Side-chain choices for a minibinder against an Acinetobacter SnoaL-like protein

The site on this SnoaL-like domain-containing protein from Acinetobacter mixes aromatic and aliphatic side chains with polar and charged ones, spread over helices, strands and loops. A binder has to cover nonpolar surface while compensating any polar group that it takes out of water. The variants below are ranked against that problem, starting from a 64-residue helical minibinder.

Target sequence: MPTEIIGDSYLGKEILQQIQDWDQAVINKDIDQITDHCAEDVSMFDVSSQMNGIEEYKTEWYKFSPYFNENMMISRKDIKVYTSDDLAIVHCFSKVEHKALVGKIKMPWCRTTICMKKEDQNWRLIHQHISMPINLADGKAIVLKDEPKLKLLG

Starting binder sequence: MTKKEKRKMYVEDVYIVALDITKNLNMTKKQIRSKVEKYVDSAFKDGLQPDLMGLIKQYRSKDN

Modelled complex:
């Protein structure tokens, strides 16, 4: 689906660029750039953890950064951006993949919401929520894949 | 394609990624492949597909 911008088109494009820059900083393992995009009191609800404040985010990042490199890709689809003055909300599906598997093994999507606020002419992340849905009967994750039926067919 | 052949394809593809994400660890290729095979088999037993974050967790310190 195409990206949707609700609100000022210029602000929406600015927000999309900010997210792309942040994704590139993550792939480059550039912690200074990653944290420059975040508010000091940012909150993160990750799939299996939560962090309050930039220092907790840095601590969690250092647990994963040794395994990241230039062969990783961050993908986003069904992006919707809402802007109002100095606030923005973005939601999408997102995933992290390794380039060697693109087109071979379909990685699951996470549901992602990003909240940003413009402070001193800079958009900063104030909240991110990443989740996978769960089956309430057994508590197991429901894997969001494009092709569960296509996999069964061959 | 048989179940055995599909498993082999997934193991080879996941192994390529495992080599890349573990390149700075002191692990032999045999050790890396063994964990890949166990991870792929466990994921398929649970009706899940292998994913990058799940693979990384196979190699992370258990203190994380």
């Amino acid at each position: 689906m195409p990206t949707e911008i609700i609100g000022d088109s210029y602000l929406g494009k600015e927000i999309l660029q900010q997210i792309q820059d942040w994704d590139q900083a993550v792939i480059n393992k550039d912690i200074d750039q990653i944290t420059d995009h975040c508010a000091e009191d940012v909150s993160m609800f990750d799939v299996s953890s939560q962090m309050n404040g930039i220092e907790e985010y840095k601590t969690e990042w250092y647990k994963f950064s040794p395994y990241f490199n230039e062969n990783m890709m961050i993908s986003r689809k069904d992006i919707k951006v809402y802007t109002s003055d100095d606030l923005a909300i973005v939601h999408c599906f997102s995933k992290v993949e390794h380039k060697a598997l693109v087109g071979k093994i379909k990685m699951p999507w996470c549901r992602t919401t990003i909240c940003m606020k413009k402070e001193d002419q800079n958009w900063r992340l104030i909240h991110q929520h990443i989740s996978m849905p769960i089956n309430l009967a057994d508590g197991k994750a429901i894997v969001l894949k494009d092709e569960p039926k296509l996999k069964l067919l061959g | 394609m048989t179940k055995k052949e599909k498993r082999k394809m997934y193991v080879e593809d996941v192994y390529i990624v495992a080599l890349d994400i573990t390149k700075n660890l002191n692990m032999t290729k045999k050790q890396i492949r063994s964990k890949v095979e166990k991870y792929v088999d466990s994921a398929f037993k649970d009706g899940l597909q292998p994913d990058l974050m799940g693979l990384i967790k196979q190699y992370r310190s258990k203190d994380n």

Every structure and outcome here reflects how a prediction model sees the interface, and none is a laboratory measurement. Each variant is made from, and compared with, the baseline, meaning the best design up to that point. Mutations always refer to the binder.

1. The variant p.Ile21Val + p.Ile56Glu ranks far worse than the starting design. In the baseline, binder Ile56 on helix 3 rests against target Phe64 and Tyr67, while binder Ile21 on helix 1 only grazes target Pro66, Tyr67 and Met72. The variant cannot be placed reliably on the target, so there are no new contacts to read. A carboxylate pressed against aromatic rings would lose water without gaining a partner, which is a plausible cause, but the shorter side chain at position 21 may also contribute. Neither mutation is kept.

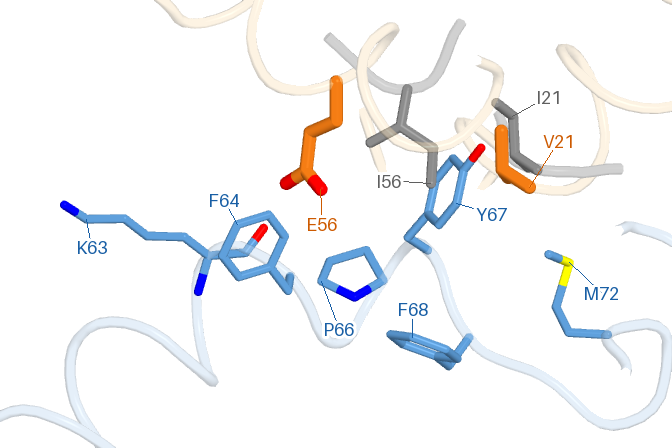
Close-up of p.Ile21Val + p.Ile56Glu, with old side chains in gray, new ones in orange and target residues, including Phe64, Pro66, Tyr67 and Met72, in blue. Each close-up shows one of several predicted models, with close polar atoms joined by dashes; the text follows the consensus of the predictions, so the two can differ.

2. With p.Ile21Tyr, predicted binding is far weaker. The binder's isoleucine lies just within reach of target Pro66, Tyr67 and Met72, and the tyrosine version yields no trustworthy complex. Light contact need not mean spare room: a rigid phenol ring may crowd this part of the target or disturb the binder's own helices. Ile21 stays.

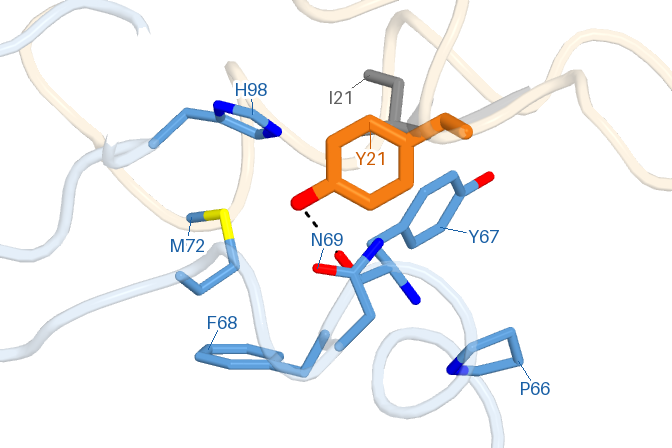
The mutation p.Ile21Tyr beside target Pro66, Tyr67, Phe68 and Met72.

3. Combining p.Val17Met + p.Asn64Phe gives a predicted loss. Binder Val17, on helix 1, sits against target His98 and Leu101, and the binder's terminal Asn64 brushes target Lys63. The variant's position on the target is uncertain. A long, flexible methionine may fit less neatly than a compact valine, but its effect cannot be separated from that of the new aromatic group at the chain end. The baseline is unchanged.

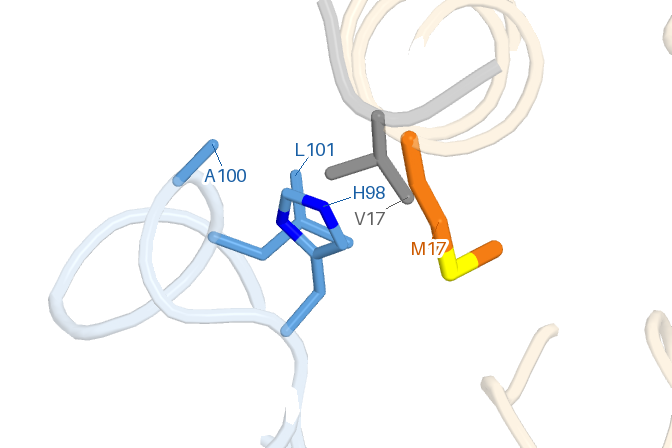
The mutation p.Val17Met with target His98, Ala100 and Leu101.

4. The charge reversal p.Asp20Lys is expected to reduce affinity greatly. Binder Asp20, on helix 1, hydrogen-bonds to target Asn69, Asn71 and His98 and also lies against that histidine. With lysine, the prediction settles on no dependable arrangement. A short carboxylate accepts hydrogen bonds, whereas lysine donates them from the end of a long chain, so it probably cannot serve the same polar cluster. Asp20 is retained.

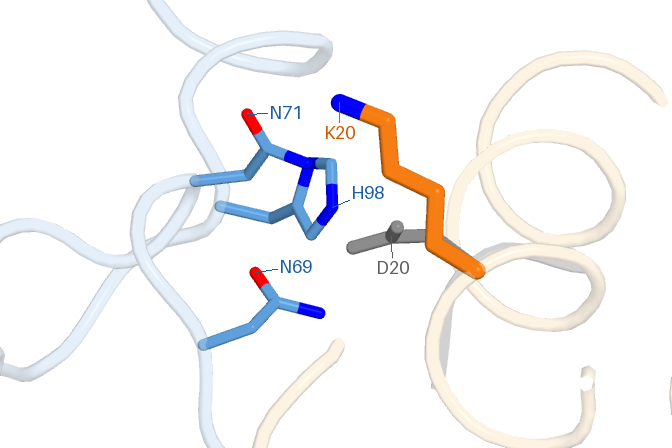
The p.Asp20Lys variant laid onto the earlier design's pose, with target Asn69, Asn71 and His98.

5. On helix 3, p.Leu52Val comes out behind in the prediction. Binder Leu52 reaches Met72, Val96 and Glu97 on the target's strands, while the valine variant has no well-defined binding mode. Valine is still nonpolar but has one carbon fewer, which suggests that it is too small to fill the space between the helix and those strands. The mutation is dropped.

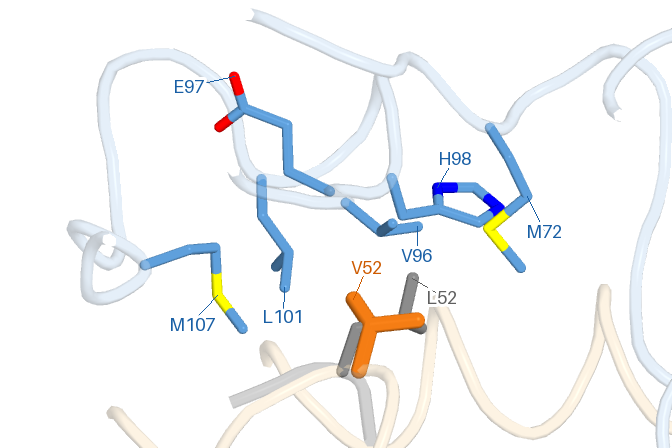
The mutation p.Leu52Val among target Met72, Val96, Glu97 and His98.

6. The variant p.Asp13Glu ranks about level with the baseline. Binder Asp13, on helix 1, touches target Lys104. The longer glutamate keeps that contact, forms a salt bridge with the lysine and reaches target Ile105. The ion pair may bring little because water competes for both charges and flexible side chains must be held still to form it. Asp13 remains.

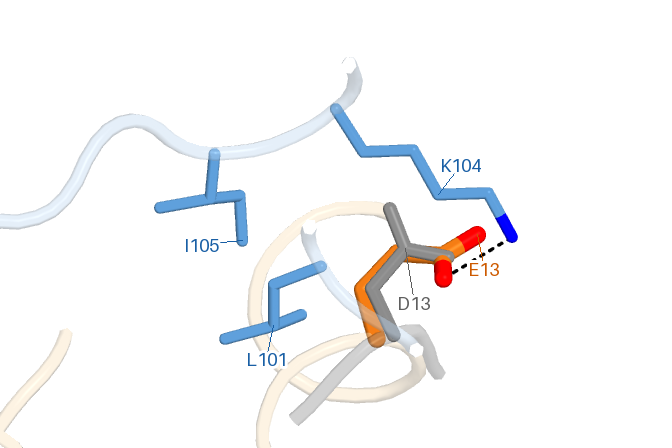
The mutation p.Asp13Glu near target Leu101, Lys104 and Ile105.

7. With p.Lys57Gln, predicted binding is essentially unchanged. At this position on binder helix 3, lysine and glutamine alike only skim target Ser48. In this baseline the positive charge has no evident partner on the target, so removing it presumably costs little. The baseline keeps Lys57.

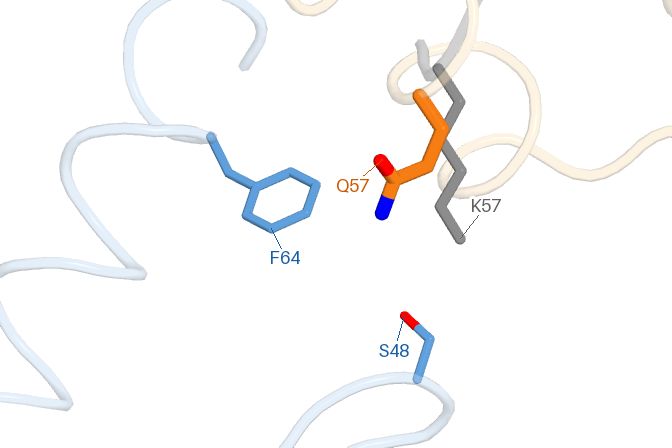
The mutation p.Lys57Gln with target Ser48 and Phe64.

8. The pair p.Tyr10Ser + p.Phe44Pro produces a large predicted loss. Binder Tyr10, on helix 1, leans on target Ile105, whereas binder Phe44, on helix 2, has no consistent contact with the target. No reliable complex emerges for the variant. Serine gives up the ring that covers the target's isoleucine, and proline both removes a bulky side chain and interrupts helical hydrogen bonding. The damage could therefore lie in the interface, the fold or both, and neither mutation goes forward.

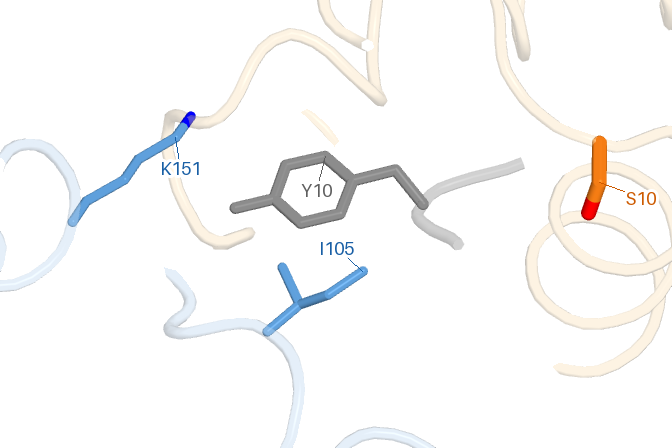
The mutation p.Tyr10Ser, with the variant laid onto the earlier design's pose, near target Ile105 and Lys151.

9. The variant p.Gln49Tyr + p.Leu52Met comes out roughly even in the prediction. Binder Gln49, in a loop, makes only glancing contact with target Ile105, Lys106 and Lys145. Tyrosine there lies against target Val143 and Lys145 and hydrogen-bonds to the latter. Binder Met52 keeps the leucine's contacts with target Met72 and Val96 and exchanges Glu97 for His98. The mutations may each be neutral or may offset one another, and neither is adopted.

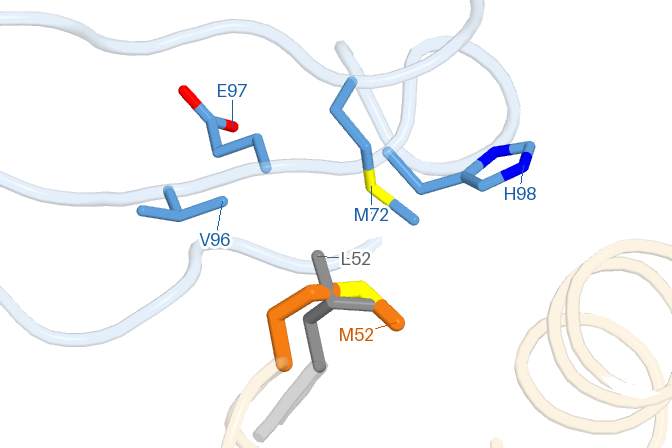
The mutation p.Leu52Met facing target Met72, Val96, Glu97 and His98.

10. Near the end of helix 3, p.Tyr59Leu ranks far better. Binder Tyr59 meets target Tyr67 through a backbone hydrogen bond, whereas leucine nestles against that residue. Elsewhere, binder Thr22 comes into contact with target Tyr67, and binder Asp20 adds a backbone hydrogen bond to target Asn69. Binder Arg60 hydrogen-bonds to the backbone of target Lys63 while leaving target Phe64. The smaller, helix-favoring leucine may let the binder settle more closely around the target's tyrosine, which would account for changes beyond the mutated position. This variant becomes the baseline.

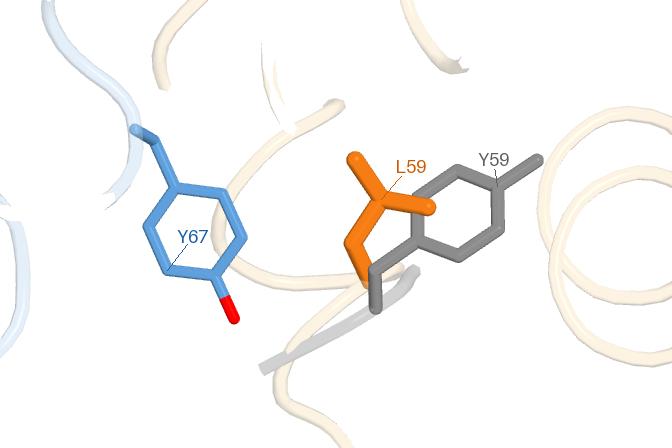
The mutation p.Tyr59Leu next to target Tyr67.

11. Introducing p.Lys6Phe is expected to reduce affinity. Neither side chain at this position on binder helix 1 makes lasting contact with the target, and the only shift elsewhere is that binder Asp51 now touches target Met107. The contacts do not explain the result. One possibility is that an aromatic group suits this part of the binder less well than a solvated lysine. Lys6 stays.

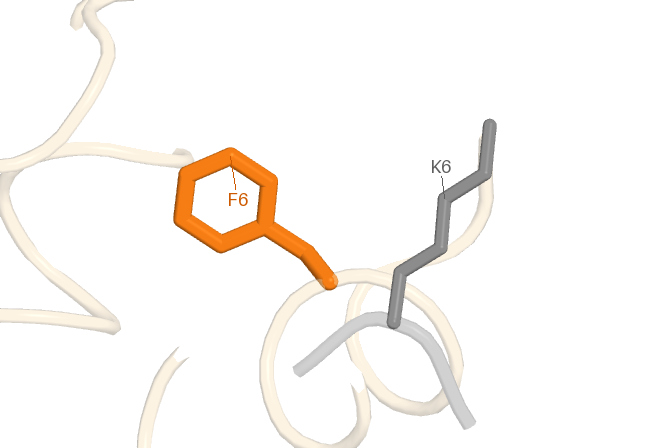
The mutation p.Lys6Phe, with the old binder laid onto the new pose and no target residue near enough to draw.

12. The variant p.Asp20Tyr falls far behind in the prediction. In the baseline, binder Asp20 hydrogen-bonds to target Asn69, Asn71 and His98, with a backbone hydrogen bond to Asn69 as well. The tyrosine variant cannot be positioned with confidence. Tyrosine and lysine differ greatly yet both bring large predicted losses here, which suggests that the cluster needs the short reach and acceptor oxygens of aspartate. The baseline stands.

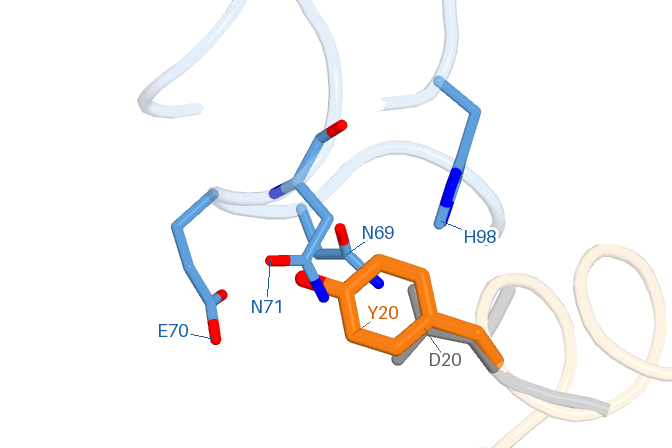
The p.Asp20Tyr variant laid onto the earlier design's pose, with target Asn69, Glu70, Asn71 and His98.

13. For p.Lys6Trp + p.Val17Leu, predicted binding is weaker. Binder Trp6, like the lysine, forms no persistent contact with the target. Binder Leu17 meets target His98 and Leu101 as valine does, while binder Leu52 loses touch with target Glu97. The larger residue at position 17 might nudge the binder, but an aromatic residue at position 6 ranks worse by itself in variant 11, so the leucine cannot be assigned the blame. Both mutations are set aside.

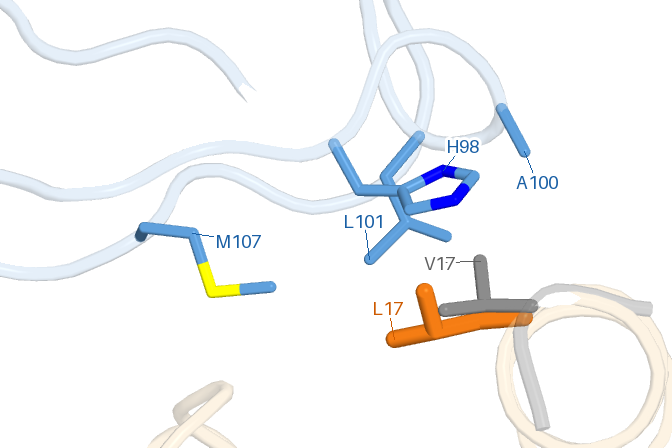
The mutation p.Val17Leu beside target His98, Ala100, Leu101 and Met107.

14. Together, p.Val14Phe + p.Leu52Ile give a large predicted gain. Binder Val14, on helix 1, scarcely reaches target Ile105, but phenylalanine spreads across target Leu101, Ile105 and Met107. Binder Ile52 keeps target Val96 and Glu97, gives up Met72 and His98, and picks up Met107. Binder Met9 now meets target Ile105, binder Met53 meets target Val96, and binder Gln49 hydrogen-bonds to the backbone of target Lys106. Binder Leu59 loses its packing against target Tyr67, and binder Arg60 its hydrogen bond to target Lys63. Fuller coverage of a nonpolar patch by the new ring is a reasonable explanation, although neither mutation is tested alone. Both enter the baseline.

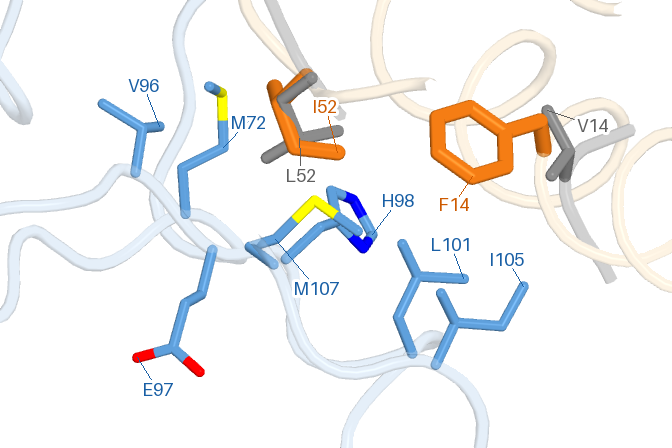
The mutations p.Val14Phe + p.Leu52Ile with target Val96, Glu97, Leu101, Ile105 and Met107.

15. The mutation p.Arg60Ala is expected to enhance affinity. In the current baseline, binder Arg60 on helix 3 forms a salt bridge with target Glu60 and lies along target Lys63, Phe64 and Tyr67, bringing its positive charge close to that of the lysine. Alanine gives up the salt bridge but still touches the aromatic residues. New salt bridges join binder Lys23 to target Glu70 and binder Lys57 to target Asp46. Binder Ile56 also reaches target Phe68, while binder Met53 leaves target Phe64. Relief of repulsion and crowding may outweigh the lost ion pair. Ala60 is carried forward.

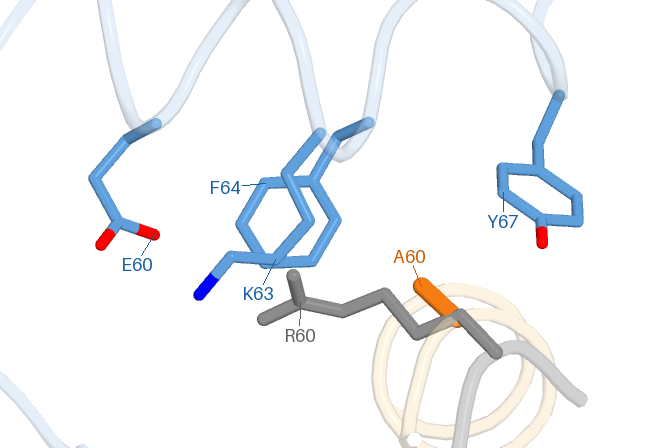
The binder mutation p.Arg60Ala near target Glu60, Lys63, Phe64 and Tyr67.

16. With p.Ile52Met, the design ranks about the same. Either binder side chain contacts target Val96, Glu97 and Met107. Isoleucine also touches target His98 in this baseline, whereas methionine reaches target Met72, and binder Asp13 gains contact with target Leu101. This surface seems to accept differently shaped nonpolar side chains that are larger than valine. Ile52 is kept.

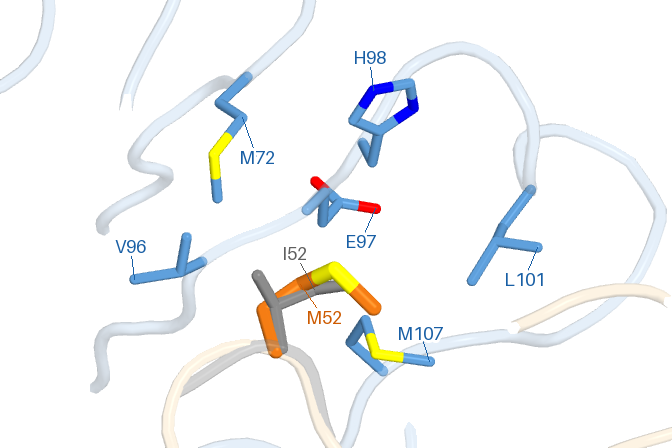
The mutation p.Ile52Met among target Met72, Val96, Glu97, His98 and Met107.

The best design overall is variant 15, which carries p.Val14Phe + p.Leu52Ile + p.Tyr59Leu + p.Arg60Ala. It ranks far better than the starting design, and its interface is predicted with confidence.

Final binder sequence: MTKKEKRKMYVEDFYIVALDITKNLNMTKKQIRSKVEKYVDSAFKDGLQPDIMGLIKQLASKDN

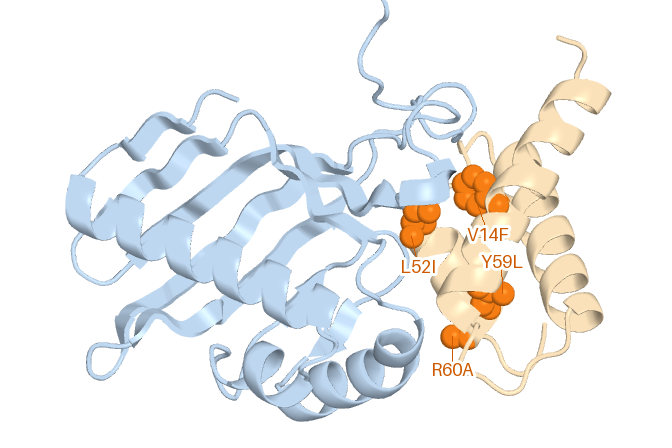
The whole final complex, with the target in pale blue, the binder in pale orange and the side chains that differ from the start as orange spheres.

The predictions favor a binder that combines a precise polar anchor with broad nonpolar coverage. The anchor is binder Asp20, hydrogen-bonded to target Asn69, Asn71 and His98. Over target Val96, Leu101, Ile105 and Met107, the favored pairing is phenylalanine at binder position 14 with isoleucine or methionine at 52, alongside the retained Tyr10 and Val17. Around target Phe64, Tyr67 and Phe68, the preference is for aliphatic binder residues: Ile21, Ile56, Leu59 and a small, uncharged Ala60.

The predictions disfavor lysine or tyrosine at binder position 20, tyrosine at 21, valine at 52 and phenylalanine at 6, and they rank arginine at 60, close to target Lys63, below alanine. Glutamate at binder position 56, serine at 10, proline at 44 and larger residues at 17 are also suspect, though each appears only with another mutation. An added salt bridge to target Lys104 brings no predicted gain, so the better prospect appears to be fitting the target's nonpolar surfaces while preserving the aspartate's hydrogen bonds.